The target is a sensor of an ECF-type sigma factor from Flavobacteriaceae, possibly just one domain of the protein. Its site is almost entirely helical and mixes aromatic, aliphatic and positively charged side chains.

Target sequence: MKKFISILVLLVCLASYGQTDERHERIKALKVPFITEELELTPAEAEKFWPIYNSYDKRMHDLRERERELFKEKFSRSGSKNKLSESQAQNLIEKYNALQKEKYQVEREMLKDLTQKLPASKMVFLPEVERNFGRKLWEEYKKRKNN

The starting design, a 94-residue helical minibinder: MSESEEAVVEKYIEVKEEIIELFEEMSEVASSDDDDEDNEILIDLFEYLFEELMSEFYFVAFQNDVSSEFVQEMIEELEDLFEELKEELEELLS

Predicted starting complex, target first:
């Protein structure tokens, strides 16, 4: 009902969060209240959930950074104007596919660890909740602007 | 064109249209009256959502085993489009 009012308040608080210039840190910090609310975690459940999730999210962050480095490799090879060779492109594809497999394995391990300590009936929705986060946050931003 | 190439082209068009639509929606709510922090949040959100769309495209491209040159040109065009639209959005906010 009022679940995204706290997200908007948190946006204001995080706007003064000057310690990090990492890409999207302000946006990513909003995952905490969003996921907690969408999964309907009790305080006791949240105390178990967040240490586990944050540990795996750190690993996921490292994988996303490696993915960004693959994109930089594309541009460092003189960009699109000086096109990649076939072997360079095949290597990029292989590295990207390997990264996707690692991301899948991290997600599987996370859900296994979470369901050992938390209700599977809540944890089964985590992938969908994560996937919808960015778009739902944009919808809340629009509501704030239109009101 | 192969079925794999068609799938990649379809995804490219979808992502391109979604980037443009997102920009148009953001332009409608962009306001010169907003403070700098609110403007930075909007830009950051545009970048965040763009990166999610690019991940979707890249996954489809690698699933469909198409030539590297074909994929590379599409990636470049999407990134160039995003940078142009981000600059336009930043101008609207200034």

All structures and effects on binding described here come from computation, not experiment. Each step changes the binder and is compared with the running best, initially the starting design.

Step 1. What happens when E25S and V29K are made together in the first helix?

Prediction: Affinity is far lower, and the starting design stays. Binder Glu25 hydrogen-bonds to target Trp138 and forms a salt bridge with Lys142, whereas serine hardly reaches either. Lys29 still meets Trp138 but loses valine's packing on target Lys145, and the binder shifts. Trading an acid for a base near these lysines may be costly, though neither change is tested alone.

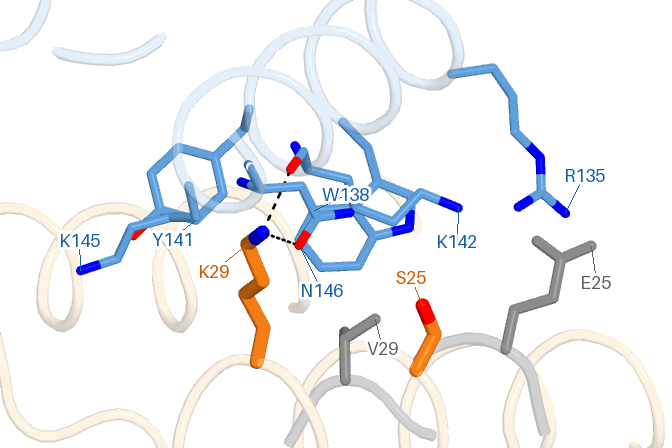
V29K and E25S near target Trp138, Lys142 and Lys145, with old side chains gray, new ones orange and target residues blue. These views use one predicted model apiece and draw its polar contacts as dashes; some don't hold up in repeat predictions, and the text doesn't count them.

Step 2. How does the binder fare with L42S and F62I, both in the second helix?

Prediction: It is much less likely to bind, by the model, so both are dropped. Binder Leu42 lies against target Trp138 and Tyr141, while the small, polar serine only grazes Trp138. Position 62 moves from target Tyr96 to Phe71, Lys74 and Phe75. Lost hydrophobic cover at 42 is a plausible cause, but either change could contribute.

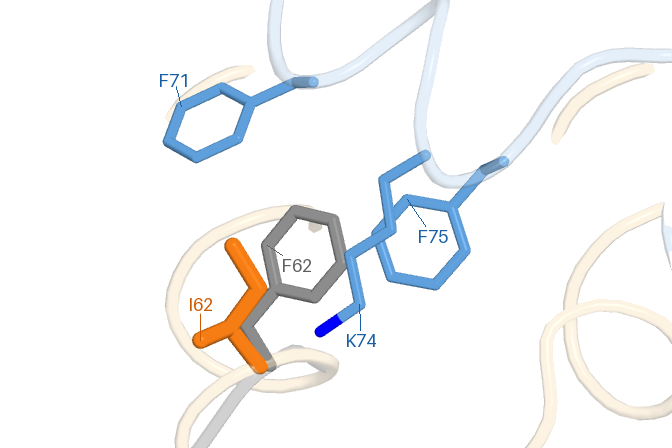
F62I beside target Phe71, Lys74 and Phe75, with the old binder overlaid on the new pose.

Step 3. What do S55D and F62W do?

Prediction: The pair is predicted to boost binding and becomes the running best. Binder Ser55 has no lasting partner, but aspartate forms a salt bridge with target Arg68. Where Phe62 meets only target Tyr96, the broader tryptophan also reaches Phe71, Lys74 and Leu92. Charge pairing and extra buried surface could both help.

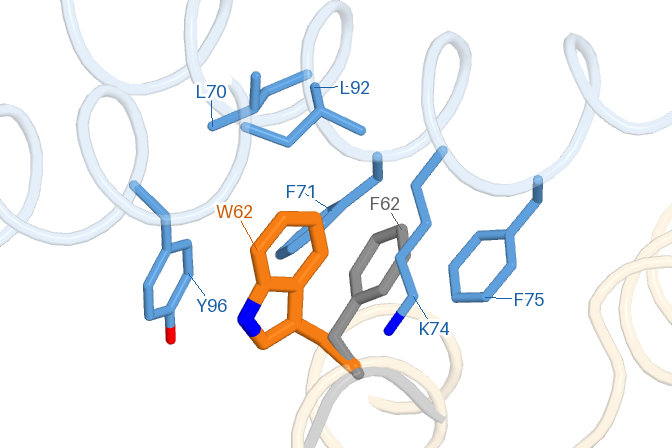
F62W among target Phe71, Lys74, Leu92 and Tyr96, with the old binder overlaid on the new pose.

Step 4. What follows from adding D34S and F59L?

Prediction: Affinity is about the same, and neither is kept. Serine gives up the salt bridge between binder loop residue Asp34 and target Lys145. Phe59 only brushes target Phe71 and Tyr96, and leucine brushes just Phe71. Both positions appear peripheral.

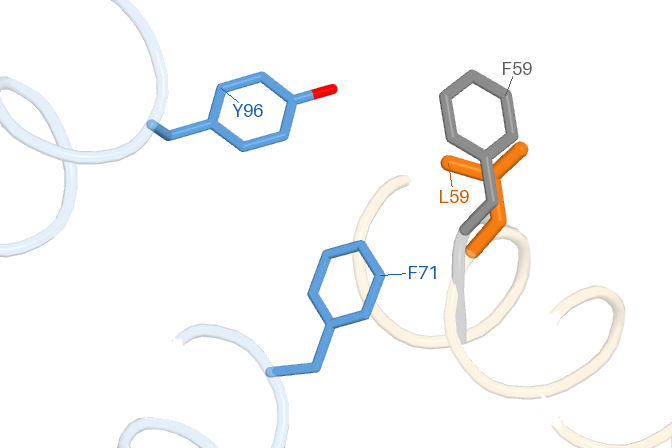
F59L near target Phe71 and Tyr96.

Step 5. How does the charge reversal E18R affect the design?

Prediction: The model finds it about as likely to bind, so Glu18 stays. This first-helix glutamate pairs with target Arg135, while arginine finds no stable partner. The bridge may be dispensable, or new contacts elsewhere, including binder Glu76 with target Arg77, may compensate.

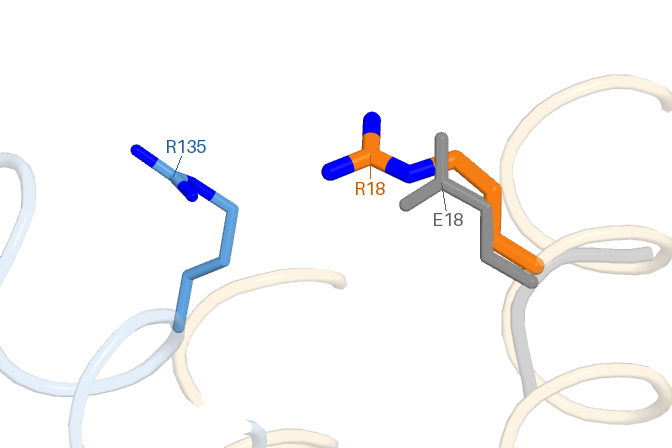
E18R near target Arg135.

Step 6. What if V29S is combined with W62F?

Prediction: These changes are predicted to diminish binding sharply and are discarded. Binder Val29 rests on target Trp138 and Lys145, which serine only skims. Phe62 keeps target Phe71, Lys74 and Tyr96 and adds a backbone hydrogen bond to Lys74, but loses Leu92. Smaller side chains probably loosen the packing, though their shares of the loss cannot be separated.

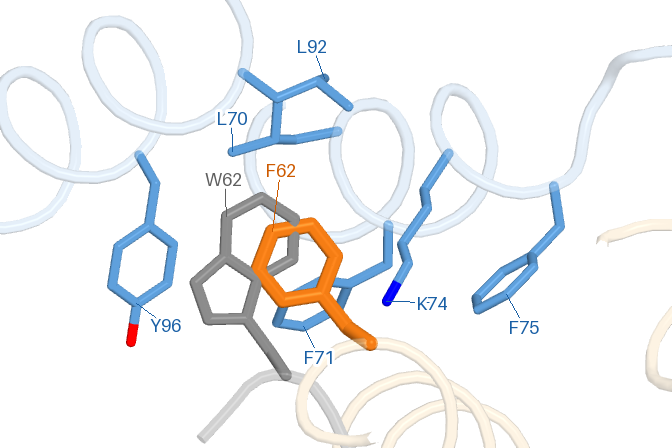
W62F among target Phe71, Lys74, Leu92 and Tyr96.

Step 7. What comes of L42N with L45F?

Prediction: Affinity falls steeply, so both leucines remain. Binder Asn42 retains target Trp138 but loses Tyr141. Phe45 also retains Trp138, trading target Ile27 for Leu30 and Leu137. Binder Glu25 slips off Trp138 and sits near the like-charged target Glu139. A polar group at 42, extra bulk at 45, or both may unsettle this hydrophobic patch.

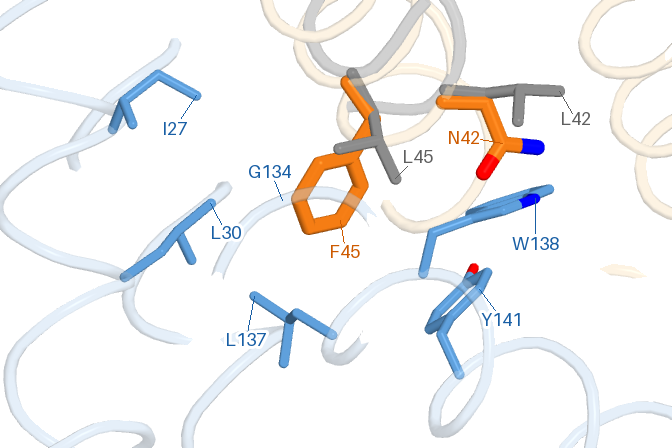
L45F and L42N near target Ile27, Leu30, Leu137, Trp138 and Tyr141.

Step 8. What is the effect of I41F alone?

Prediction: The design is more likely to bind, by the model, and becomes the running best. Binder Ile41, in the second helix, packs on target Tyr141. Phenylalanine keeps that contact and extends to Ile27, Leu30 and Leu137, suggesting that its ring fills hydrophobic space isoleucine leaves open. Salt bridges also appear from binder Glu47 to target Arg23 and from binder Asp65 to target Lys74.

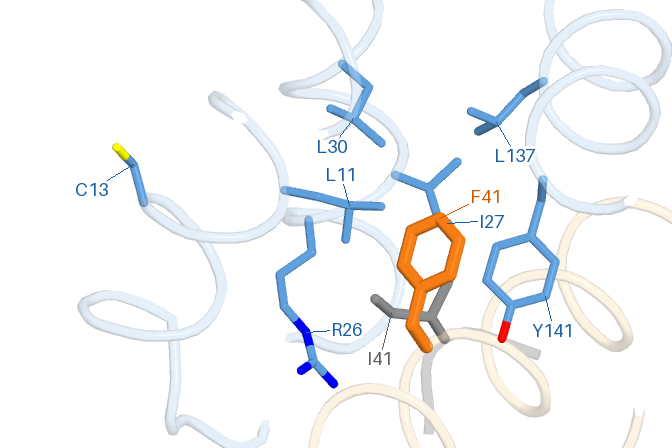
I41F among target Ile27, Leu30, Leu137 and Tyr141.

Step 9. How does lengthening an acidic side chain with D38E play out?

Prediction: Affinity is essentially unchanged, and Asp38 is retained. This binder aspartate now scarcely meets the target, while glutamate hydrogen-bonds to target Tyr141 and pairs with Lys145. Exposed polar contacts compete with water, and binder Glu47 loses its bridge, which may explain the lack of gain.

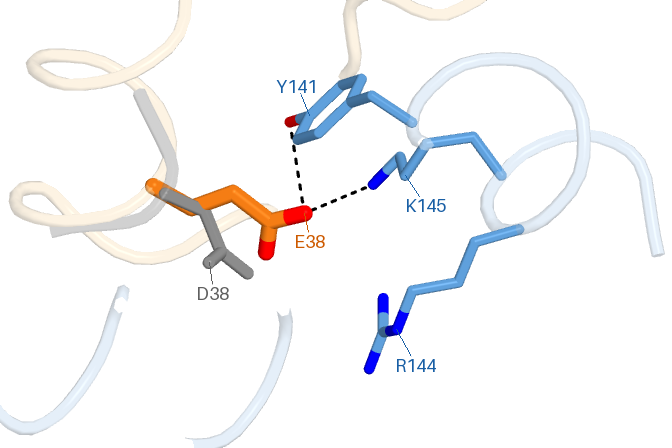
D38E near target Tyr141, Arg144 and Lys145.

Step 10. And if D38E is joined by S68N, in the third helix?

Prediction: Binding is expected to stay level, so neither is adopted. Binder Glu38 reaches target Tyr141, Arg144 and Lys145. Like serine, binder Asn68 hydrogen-bonds to the backbone of target Lys74 and touches Phe75. It engages Lys74 further, but binder Asp65 loses its bridge to that lysine, perhaps an even exchange.

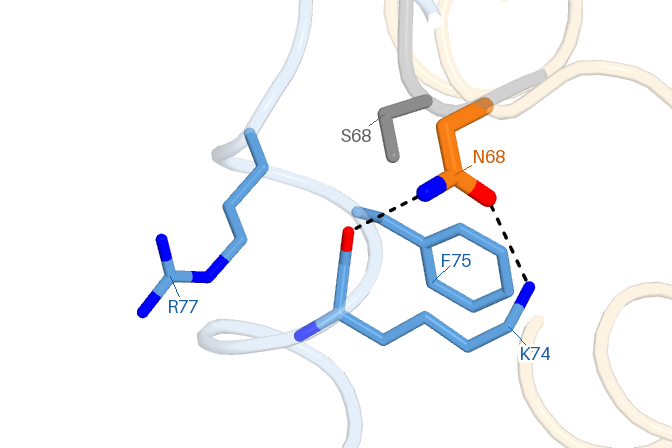
S68N beside target Lys74 and Phe75.

Step 11. What does S68N do by itself?

Prediction: There is no clear difference in affinity, and Ser68 stays. Asparagine preserves serine's backbone hydrogen bond and extends to target Ser80 and Lys81, while the binder's Asp65 bridge again disappears. Either small polar residue seems adequate.

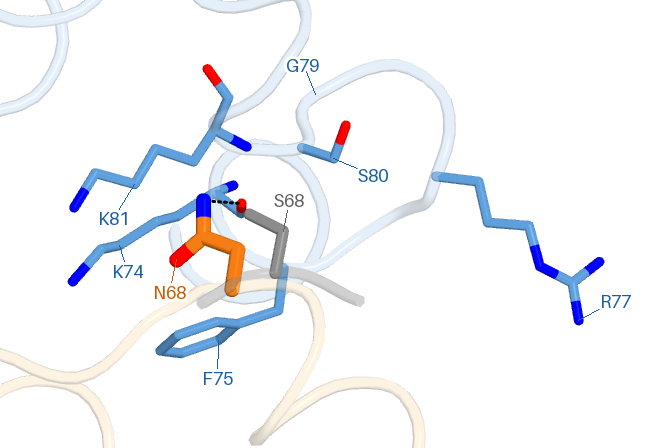
S68N near target Lys74, Phe75, Ser80 and Lys81.

Step 12. How do D38R and L45W fare together?

Prediction: By the model, binding is far less likely, and the running best stands. Binder Arg38 finds no steady partner, and brings positive charge to a basic region. Trp45 adds target Leu30, Phe133 and Gly134 to leucine's contacts, but binder Phe41 loses target Ile27. Crowding is a possible cause, although the charge reversal could also matter.

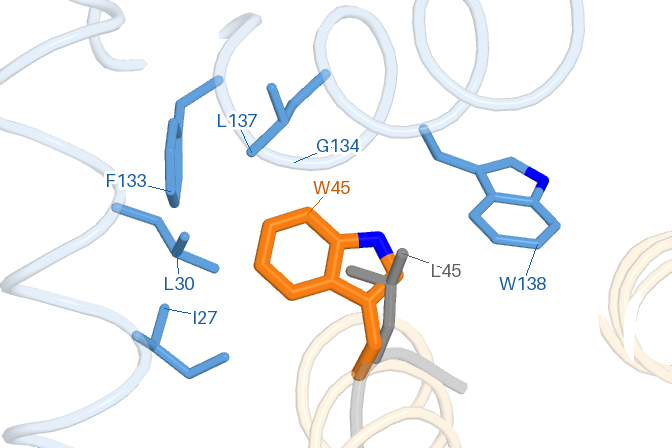
L45W among target Ile27, Leu30, Phe133, Gly134, Leu137 and Trp138.

Step 13. What happens when E40Q removes a charge?

Prediction: Affinity holds about steady, and the change is set aside. Binder Glu40 forms a salt bridge with target Arg26, and the similarly shaped glutamine still leans on that arginine. The charge itself apparently contributes little.

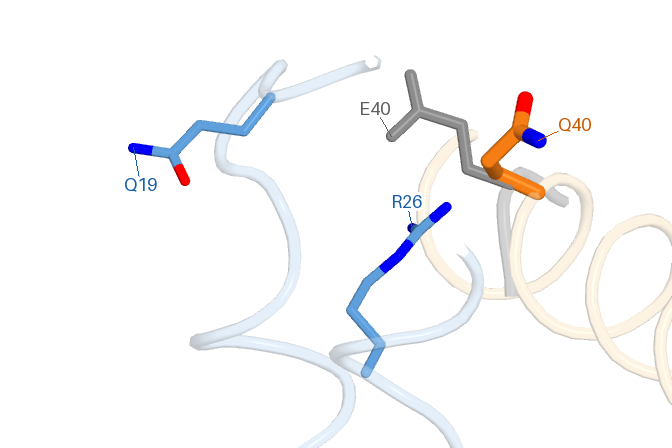
E40Q beside target Arg26.

Step 14. What results from D33V and F59R?

Prediction: The pair leaves binding much as it is and is not kept. Binder loop residue 33 goes from no stable contact to grazing target Tyr141 and Lys145. Unlike the loosely engaged phenylalanine, binder Arg59 packs on target Phe71 and pairs with Glu67, but repulsion from nearby Lys103 may offset this.

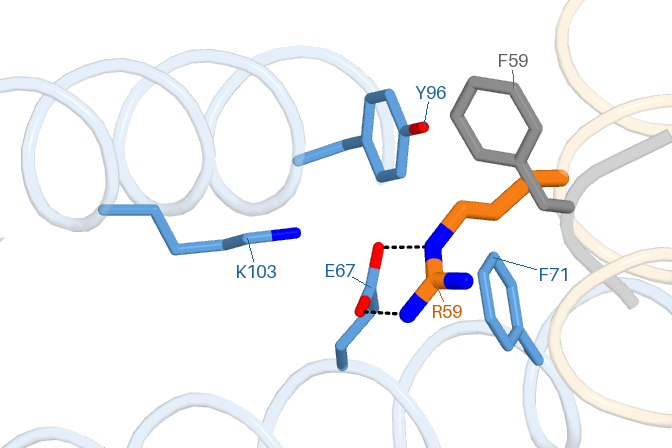
F59R near target Glu67, Phe71 and Lys103.

Step 15. How does the design respond to L49V?

Prediction: It is about equally likely to bind, and Leu49 remains. This binder leucine covers target Gly134 and Trp138, while the shorter valine meets Gly134 and Arg135. Binder Leu45 and Tyr48 also settle against Gly134, possibly making up the difference.

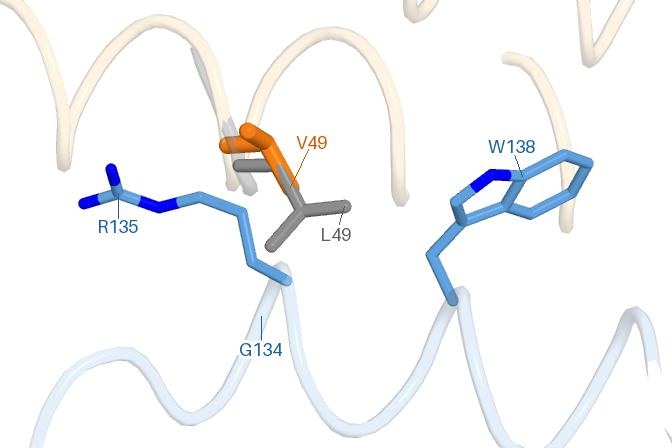
L49V near target Gly134, Arg135 and Trp138.

Step 16. What about E51P with V66T?

Prediction: Affinity is lower, so both are dropped. Binder Glu51 hydrogen-bonds to target His24. Proline cannot, and it tends to distort helices; binder Asp44 loses His24 too. In the loop, Val66 only brushes target Phe75, and threonine makes no lasting contact. Proline is the likelier cause, though it is not tested alone.

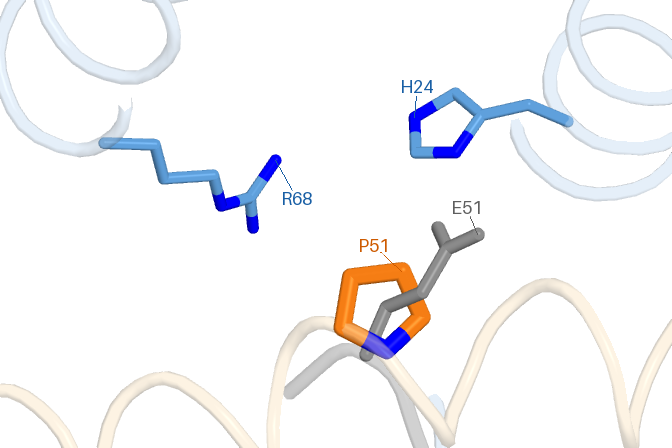
E51P near target His24 and Arg68.

Step 17. What does Q72K do in the third helix?

Prediction: No real shift in binding is expected, and Gln72 stays. This binder glutamine skims target Phe75 and Ser76, whereas lysine lies along Ser76, Arg77 and Ser78. These added contacts with polar residues apparently offer little.

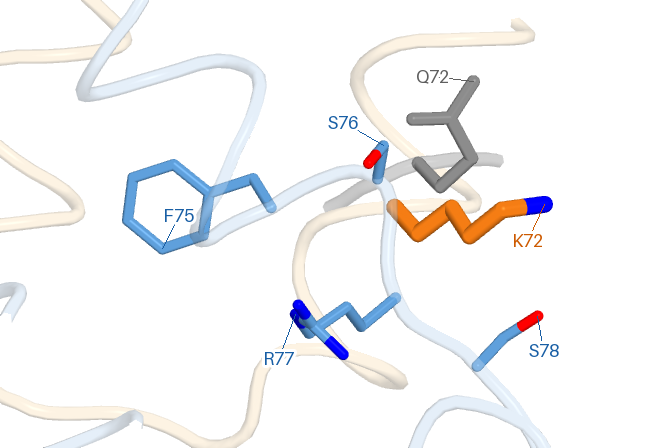
Q72K near target Phe75, Ser76, Arg77 and Ser78.

Step 18. What is the outcome of E47D with S68N?

Prediction: Affinity stays roughly level, and neither is carried forward. Shortening binder Glu47 loses its bridge to target Arg23 but keeps contact with His24. Binder Asn68 preserves serine's backbone hydrogen bond to target Lys74 while leaving Phe75. The lost contacts seem dispensable.

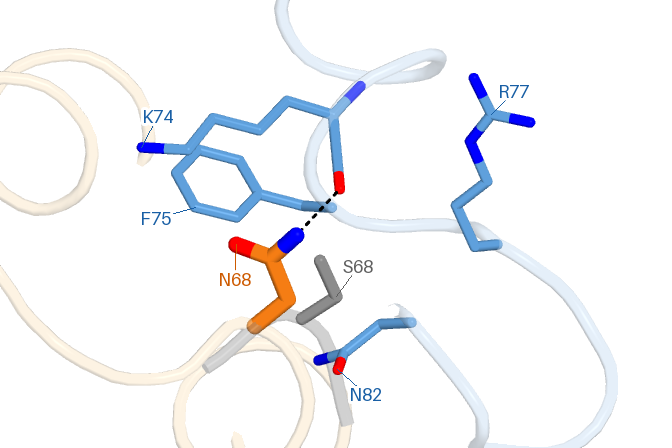
S68N near target Lys74 and Phe75.

The best design overall comes from step 8 and carries I41F, S55D and F62W. It has a confidently modelled interface and higher predicted affinity than the start.

Its sequence: MSESEEAVVEKYIEVKEEIIELFEEMSEVASSDDDDEDNEFLIDLFEYLFEELMDEFYFVAWQNDVSSEFVQEMIEELEDLFEELKEELEELLS

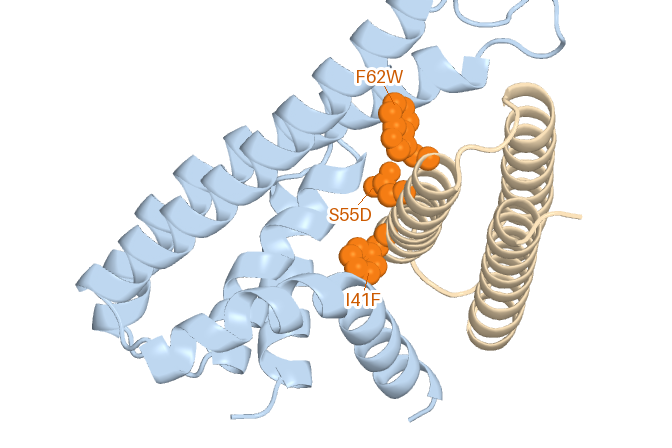
The final complex, with the target pale blue, the binder pale orange and side chains that differ from the start as orange spheres.

The predictions favor hydrophobic cover over two target patches. Around target Ile27, Leu30, Leu137, Trp138 and Tyr141, they favor phenylalanine at binder position 41, the only gain traced to a single change, alongside Leu42, Leu45 and Val29. At target Phe71, Lys74 and Tyr96, they favor binder Trp62, introduced together with Asp55, which pairs with target Arg68. Binder Glu25 and Glu51, hydrogen-bonding to target Trp138 and His24 respectively, also look worth keeping.

The predictions disfavor polar residues at binder positions 29 and 42, aromatic bulk at 45 and proline at 51, though all of that evidence comes from paired changes. Binder positions 18, 34, 40, 47, 49, 59, 68 and 72 tolerate the substitutions tried, and extra polar contacts at the rim bring no clear predicted gain.